The starting design is a 93-residue minibinder that sits against the bacterial protein WeoB, using its first and third helices.

Target sequence (possibly a single domain): MDNLTLTTYDRDFLELSWTWLQDPEIKKLTLTSDFSRQDQENFFNNLSHREDYIIYGVNLGSRKIGVAGLKNIKENDAEYWGYIGEKDLWGKGLGKYLISALEDVAKNKGIKKLYLKVSDLNVRAIKAYQKSGFVINDHECDIIIMEKMI

Starting binder sequence: SRFGHMTRRERLAAARRTRERIRKLQAFFLRLKALANGEDNDKADTDVSDEGAEAAFADVLANSSDPELRRDARFFARKHRELLRKEAELLAQ

This is the structural model for those sequences.
Amino acid sequence: MDNLTLTTYDRDFLELSWTWLQDPEIKKLTLTSDFSRQDQENFFNNLSHREDYIIYGVNLGSRKIGVAGLKNIKENDAEYWGYIGEKDLWGKGLGKYLISALEDVAKNKGIKKLYLKVSDLNVRAIKAYQKSGFVINDHECDIIIMEKMI
Amino acid sequence: SRFGHMTRRERLAAARRTRERIRKLQAFFLRLKALANGEDNDKADTDVSDEGAEAAFADVLANSSDPELRRDARFFARKHRELLRKEAELLAQ
Repeated sequence: MDNLTLTTYDRDFLELSWTWLQDPEIKKLTLTSDFSRQDQENFFNNLSHREDYIIYGVNLGSRKIGVAGLKNIKENDAEYWGYIGEKDLWGKGLGKYLISALEDVAKNKGIKKLYLKVSDLNVRAIKAYQKSGFVINDHECDIIIMEKMI
Repeated sequence: SRFGHMTRRERLAAARRTRERIRKLQAFFLRLKALANGEDNDKADTDVSDEGAEAAFADVLANSSDPELRRDARFFARKHRELLRKEAELLAQ
């Protein structure tokens, strides 16, 4: 049933995330700005120093399938973000397990509210987030902001 | 007024940006409504008047049994009213 796991975001995931985020569809759906290899290297080398940011590699069994984490971590709230980079796995209901895993991480840190940003073109994801208990909180410049009390 | 520090040119530019936000909100809600109802989404992409959008919010609030869609209608009706007021204030100079 649930064999989706979070593991350390290592260099294997760094290389996979470069490949995944070069795909225009994934960039658009994840609201990802253009970035250079140097930007990515700097990001990776600074991860251990950040307290406002947590990132994981996402696995389905032994298969590396995506990236997820929390950002803008504050005392009571944090932003969930994540994606499944392997497109053959889209539409299979994996998103709820990913969200649940990051909710557990947030709860363990004492966070009471999660929020997320999603393109208003991604109505499939918005409905899935609603089924996971998120509600629409704002709409700005083609972006829907959703939140959940946890 | 809360826009008193802006020039007329700046207020008109802000009003144009506010109108674009209104149009995007209207289009998004109509897509959401159509999807929730199993309807053809092609018509949801067409322009709708401010009055048409208000009618769509009211229809959902009066007639939908979908609690998520009703919550969305309440949210977007409030946001729509806020943006319409902002646009009117920006243009009132």

On binder helix 1, Arg21, Lys24 and Arg31 form salt bridges with the target's Glu140, Asp142 and Asp120, while Phe28 and Leu35 meet a patch that includes target Val123 and Ile126. Helix 3 lies along the target strand from Val135 to His139 and reaches Lys127 and Gln130 on a target helix.

All structures and binding effects here, however plausible, are computed and have not been measured. Each design mutates the best binder so far, called the working design, and is compared with it.

## Design 1: Glu68 and Asp72

Should we expect Glu68 to His plus Asp72 to Leu to leave binding intact, or change it?

Prediction: Change it, much for the worse. The binder no longer settles into a reliable position. Glu68 normally pairs with target Lys127, and Asp72 hydrogen bonds to target Gln130. Losing these polar links may be responsible, though the two mutations cannot be judged separately.

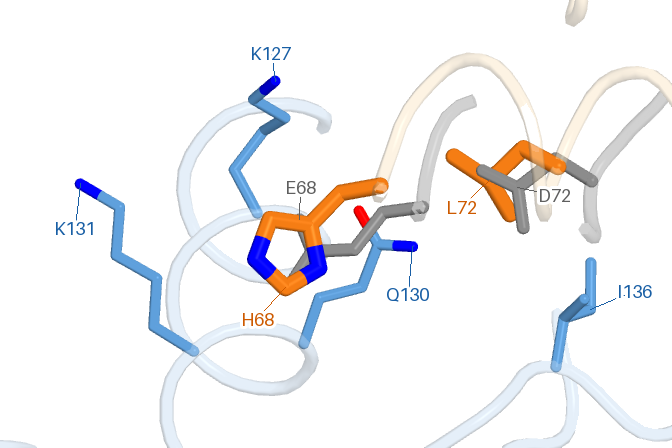
Glu68 to His and Asp72 to Leu, with old side chains in gray, new ones in orange, and target Lys127, Gln130, Lys131 and Ile136 in blue. These views use one predicted model apiece and draw its polar contacts as dashes; only those that persist from model to model count as bonds in the text.

## Design 2: Arg21

Does Arg21 to His weaken or strengthen the association with WeoB?

Prediction: It strengthens it greatly. Arginine's salt bridge to target Glu140 gives way to a ring that rests against His139, Glu140 and Cys141 and hydrogen bonds to the backbone of His139 and Cys141. Binder Leu25 also gains contact with target His139. This close fit seems to outweigh the losses, which include binder Glu68's salt bridge. His21 joins the working design.

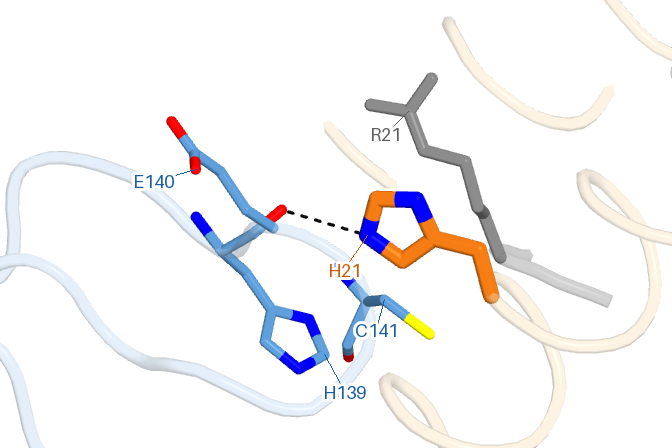
Arg21 to His beside target His139, Glu140 and Cys141.

## Design 3: Phe75 and Lys79

What is the impact of Phe75 to Ala with Lys79 to Asn on binding strength?

Prediction: It falls sharply, and no dependable complex emerges. Phe75 covers target Ile136, Asn137 and Asp138, while Lys79 pairs with Asp138. Removing both the ring and the charge probably loosens helix 3 from this strand.

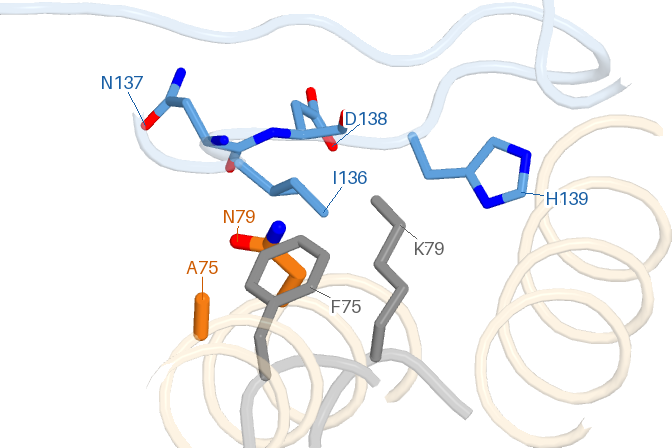
Phe75 to Ala and Lys79 to Asn along target Ile136 through His139.

## Design 4: Lys24

True or false: Lys24 to Arg makes this a weaker binder.

Prediction: False, it becomes stronger. Lysine forms a salt bridge with target Asp142. Arginine still leans on Asp142 but pairs with target Asp120, so its broad charged tip may help by spanning two target loops. Arg24 is carried forward.

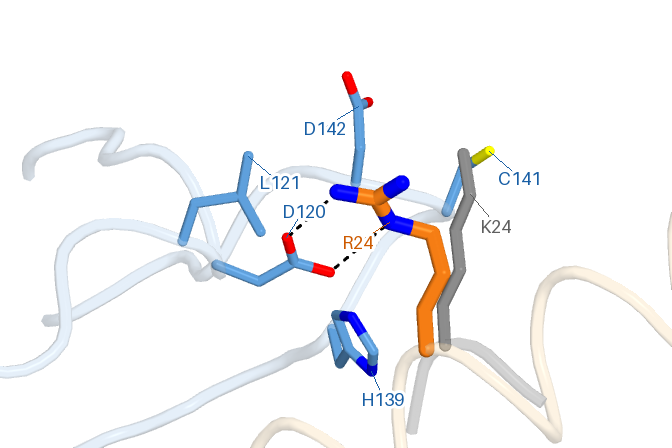
Lys24 to Arg among target Asp120, Leu121, His139, Cys141 and Asp142.

## Design 5: Phe28 and Asn41

How do Phe28 to Ala and Asn41 to Pro affect recognition of the target?

Prediction: Recognition improves. Alanine gives up most of the ring's broad contact, but binder Leu32 now meets target Val123 and Ile126. In the binder's loop, Pro41 rests against target Val123 and Arg124, which asparagine only grazes. Either mutation could be driving the gain, and both enter the working design.

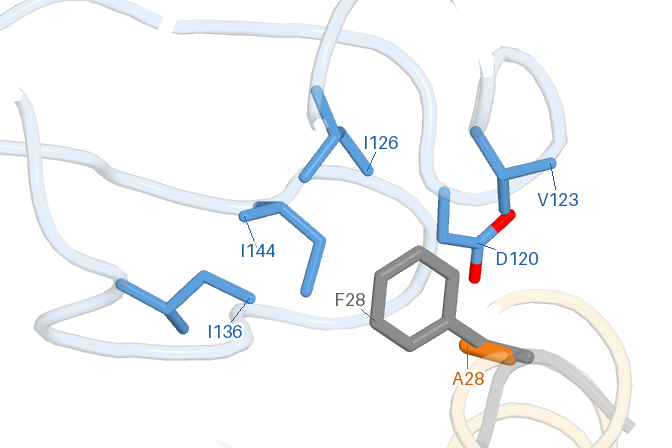
Phe28 to Ala facing target Asp120, Val123, Ile126, Ile136 and Ile144.

## Design 6: Arg31 and Phe76

Will Arg31 to Pro together with Phe76 to Gln preserve binding, or alter it?

Prediction: Binding gets far worse, with no trustworthy placement on the target. In the working design, Arg31 touches target Val123 and Phe76 touches target Ile136. Proline tends to disrupt helices, and polar glutamine is a poor partner for isoleucine, so either could be at fault.

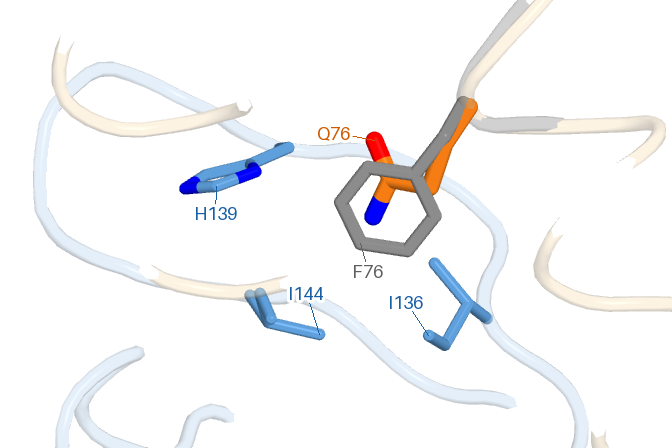
Phe76 to Gln near target Ile136, His139 and Ile144.

## Design 7: Leu25

Does Leu25 to Tyr tighten or loosen the association?

Prediction: It loosens it considerably. Tyrosine keeps leucine's contact with target His139 and even adds a hydrogen bond to its backbone. However, binder His21 loses its contact with target Glu140 and its hydrogen bond to Cys141. The larger ring may be nudging a valuable neighbour out of place.

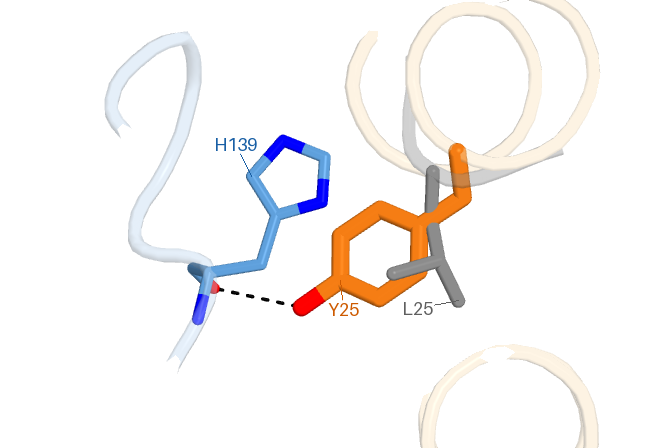
Leu25 to Tyr next to target His139.

## Design 8: Arg31

What does Arg31 to Lys do to binding strength?

Prediction: It is essentially unaffected. Both side chains lie against target Val123, presumably through their hydrocarbon stems. A new salt bridge between binder Asp40 and target Arg124 brings no clear benefit, and Arg31 stays.

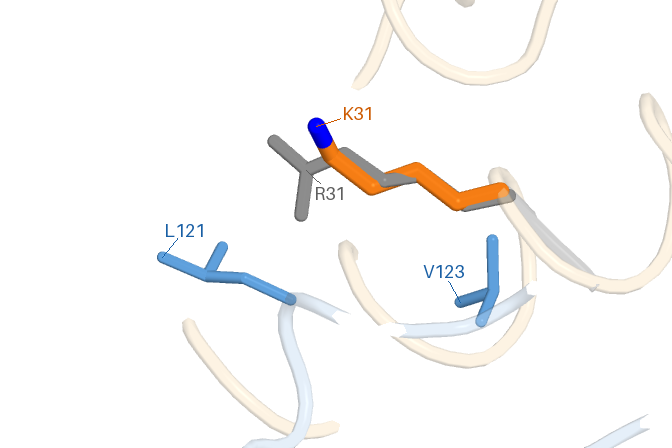
Arg31 to Lys beside target Leu121 and Val123.

## Design 9: Leu35

True or false: Leu35 to Lys weakens binding.

Prediction: True, and severely, leaving no convincing bound arrangement. Leucine nestles against target Val123, Arg124 and Lys127. Lysine would replace that nonpolar contact with a positive charge beside two positive target residues, which probably repel it.

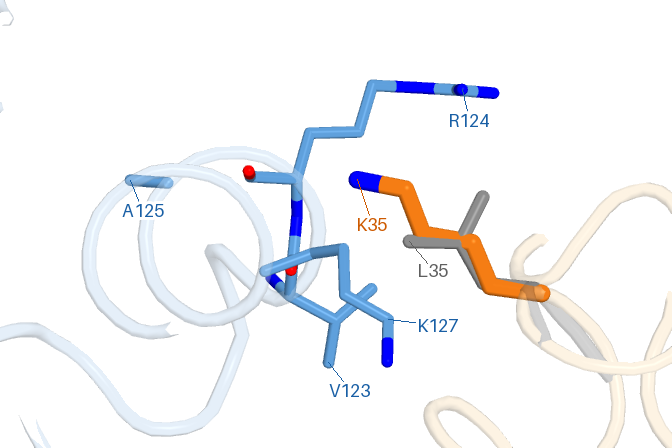
Leu35 to Lys, overlaid on the earlier design's pose, with target Val123, Arg124, Ala125 and Lys127.

## Design 10: Arg31 and Asp66

What happens to recognition when Arg31 to Lys is paired with Asp66 to Ser?

Prediction: It looks essentially the same. Lysine again preserves the contact with target Val123. Asp66, in a binder loop, only brushes target Lys127, so little seems lost when serine makes no lasting contact. Neither mutation is kept.

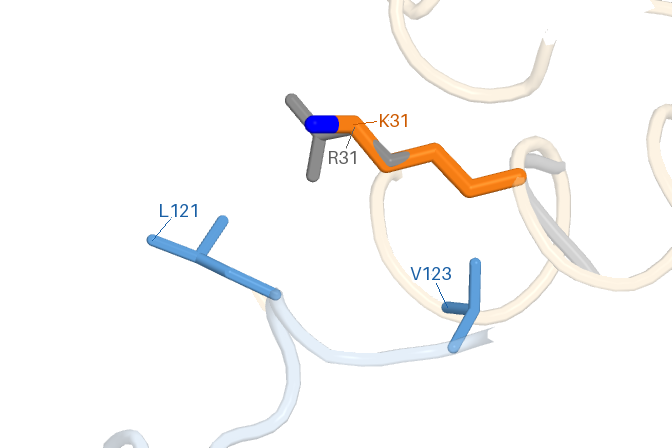
Arg31 to Lys with target Leu121 and Val123.

## Design 11: Leu84 and Gln93

Should Leu84 to Arg and Gln93 to Gly change binding, or leave it intact?

Prediction: They leave it about as it is. Position 84 on helix 3 and position 93 at the binder's end have no steady target contact before or after, which likely explains the tolerance. The working design is unchanged.

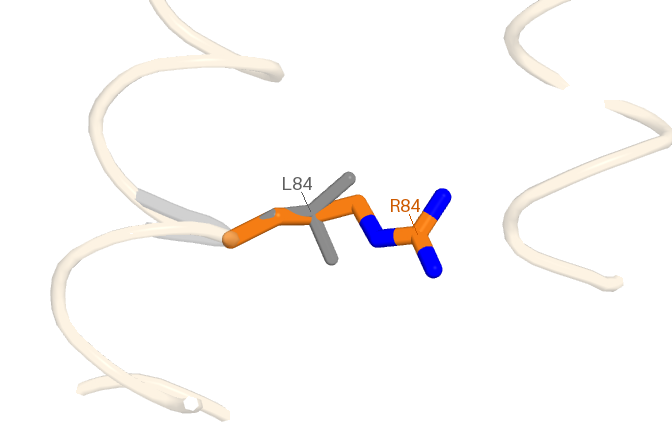
Leu84 to Arg, with no target residue close enough to draw.

## Design 12: His21 and Phe75

Does combining His21 to Ser with Phe75 to Tyr strengthen or weaken the association?

Prediction: It weakens it. Serine loses histidine's hold on target His139 through Cys141, and binder Leu25 loses contact with His139 too. Tyrosine still covers target Ile136 through Asp138 and hydrogen bonds to the His139 backbone. The contacts point toward position 21, but this pair cannot isolate the cause.

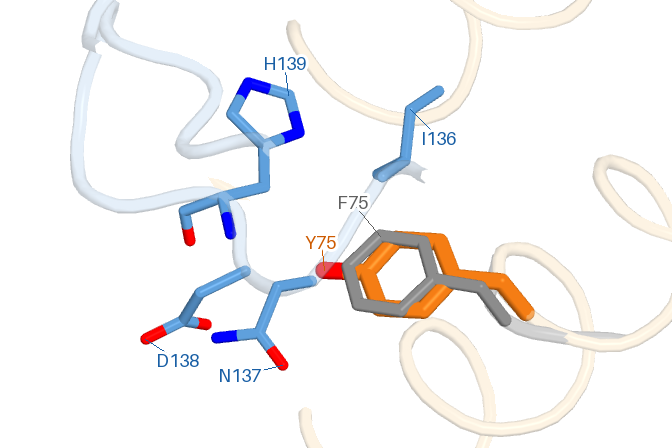
Phe75 to Tyr along target Ile136, Asn137, Asp138 and His139.

## Design 13: Phe76

How does binding strength respond to Phe76 to Leu?

Prediction: It decreases. Leucine fails to maintain the ring's contact with target Ile136, and binder Phe75 loses touch with target His139. New salt bridges from binder Asp66 and Glu68 to target Lys127 and Lys131 do not compensate. Since leucine is also hydrophobic, the ring's reach or shape probably matters.

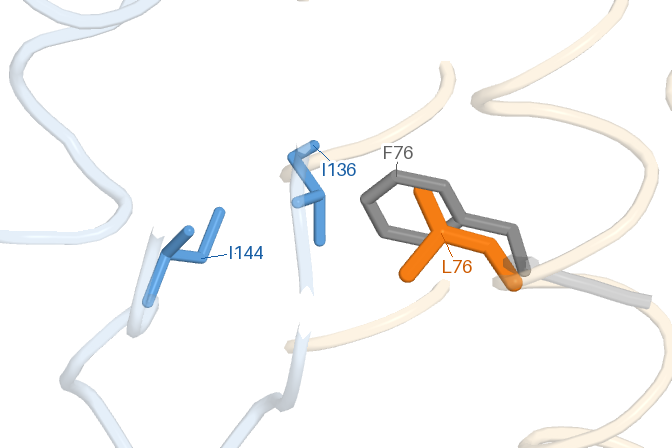
Phe76 to Leu near target Ile136 and Ile144.

## Design 14: Pro41

True or false: Pro41 to Trp gives a weaker binder.

Prediction: False; binding hardly shifts. Tryptophan meets the same target residues as proline, Val123 and Arg124, although binder Leu35 loses its contact with Arg124. The loop appears to have room for extra bulk without profiting from it, and Pro41 remains.

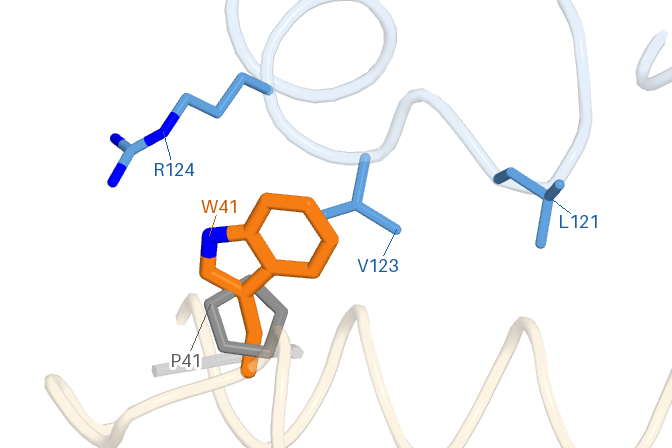
Pro41 to Trp beside target Leu121, Val123 and Arg124.

## Design 15: Arg16 and Pro67

How well does the binder recognise WeoB after Arg16 to Ile and Pro67 to Ala?

Prediction: About as well as before. These positions, on helices 1 and 3, make no sustained target contact in either form. Binder Glu68 picks up a contact with target Gln130 to no evident effect, and neither mutation is carried forward.

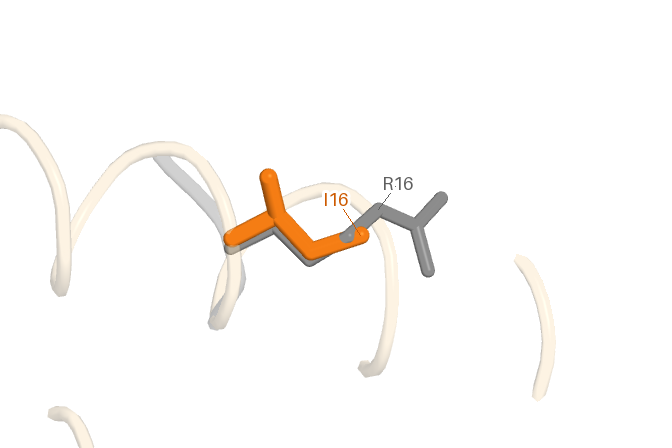
Arg16 to Ile, with no target residue near enough to show.

## Design 16: Arg24

Would you expect Arg24 to Asn to leave binding intact, or change it?

Prediction: Leave it roughly intact. Asparagine gives up the salt bridge with target Asp120 and the contact with Asp142, but hydrogen bonds to the backbone of target Cys141. One polar link apparently substitutes for another, suggesting that charge is optional here. The working design keeps Arg24.

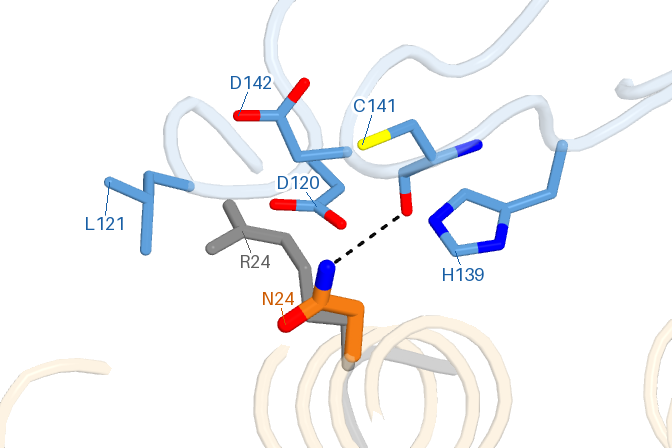
Arg24 to Asn among target Asp120, Leu121, His139, Cys141 and Asp142.

## What the predictions favor

Design 5 ranks best overall and is predicted to bind far better than the start. It carries Arg21 to His, Lys24 to Arg, Phe28 to Ala and Asn41 to Pro, and its interface is modelled with confidence.

Final binder sequence: SRFGHMTRRERLAAARRTREHIRRLQAAFLRLKALANGEDPDKADTDVSDEGAEAAFADVLANSSDPELRRDARFFARKHRELLRKEAELLAQ

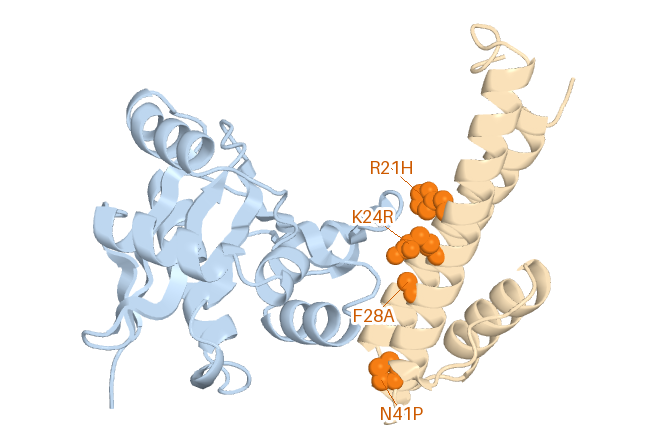
The whole final complex, with the target in pale blue, the binder in pale orange and side chains that differ from the start as orange spheres.

Around target His139 through Asp142, the predictions favor histidine at binder position 21, hydrogen bonded to the target backbone, with a modestly sized leucine beside it at 25. At 24, arginine does better than lysine, and asparagine serves about as well as arginine.

Around target Val123 and Ile126, they favor nonpolar contact from binder Leu32 and Leu35, supported by arginine or lysine at 31 and proline or tryptophan at 41. Alanine suffices at 28, at least in that company.

Along the target strand, they favor aromatic rings at binder positions 75 and 76, with the clearest evidence for Phe76. Binder Glu68, Asp72 and Lys79 supply polar partners for target Lys127, Gln130 and Asp138, although these three, like Phe75, are tested only in paired mutations.

The predictions argue against lysine at 35, a bulky ring at 25, a smaller side chain at 76, and stripping helix 3 of its polar contacts. Serine at 21 and proline at 31 are also suspect, though neither is tested alone.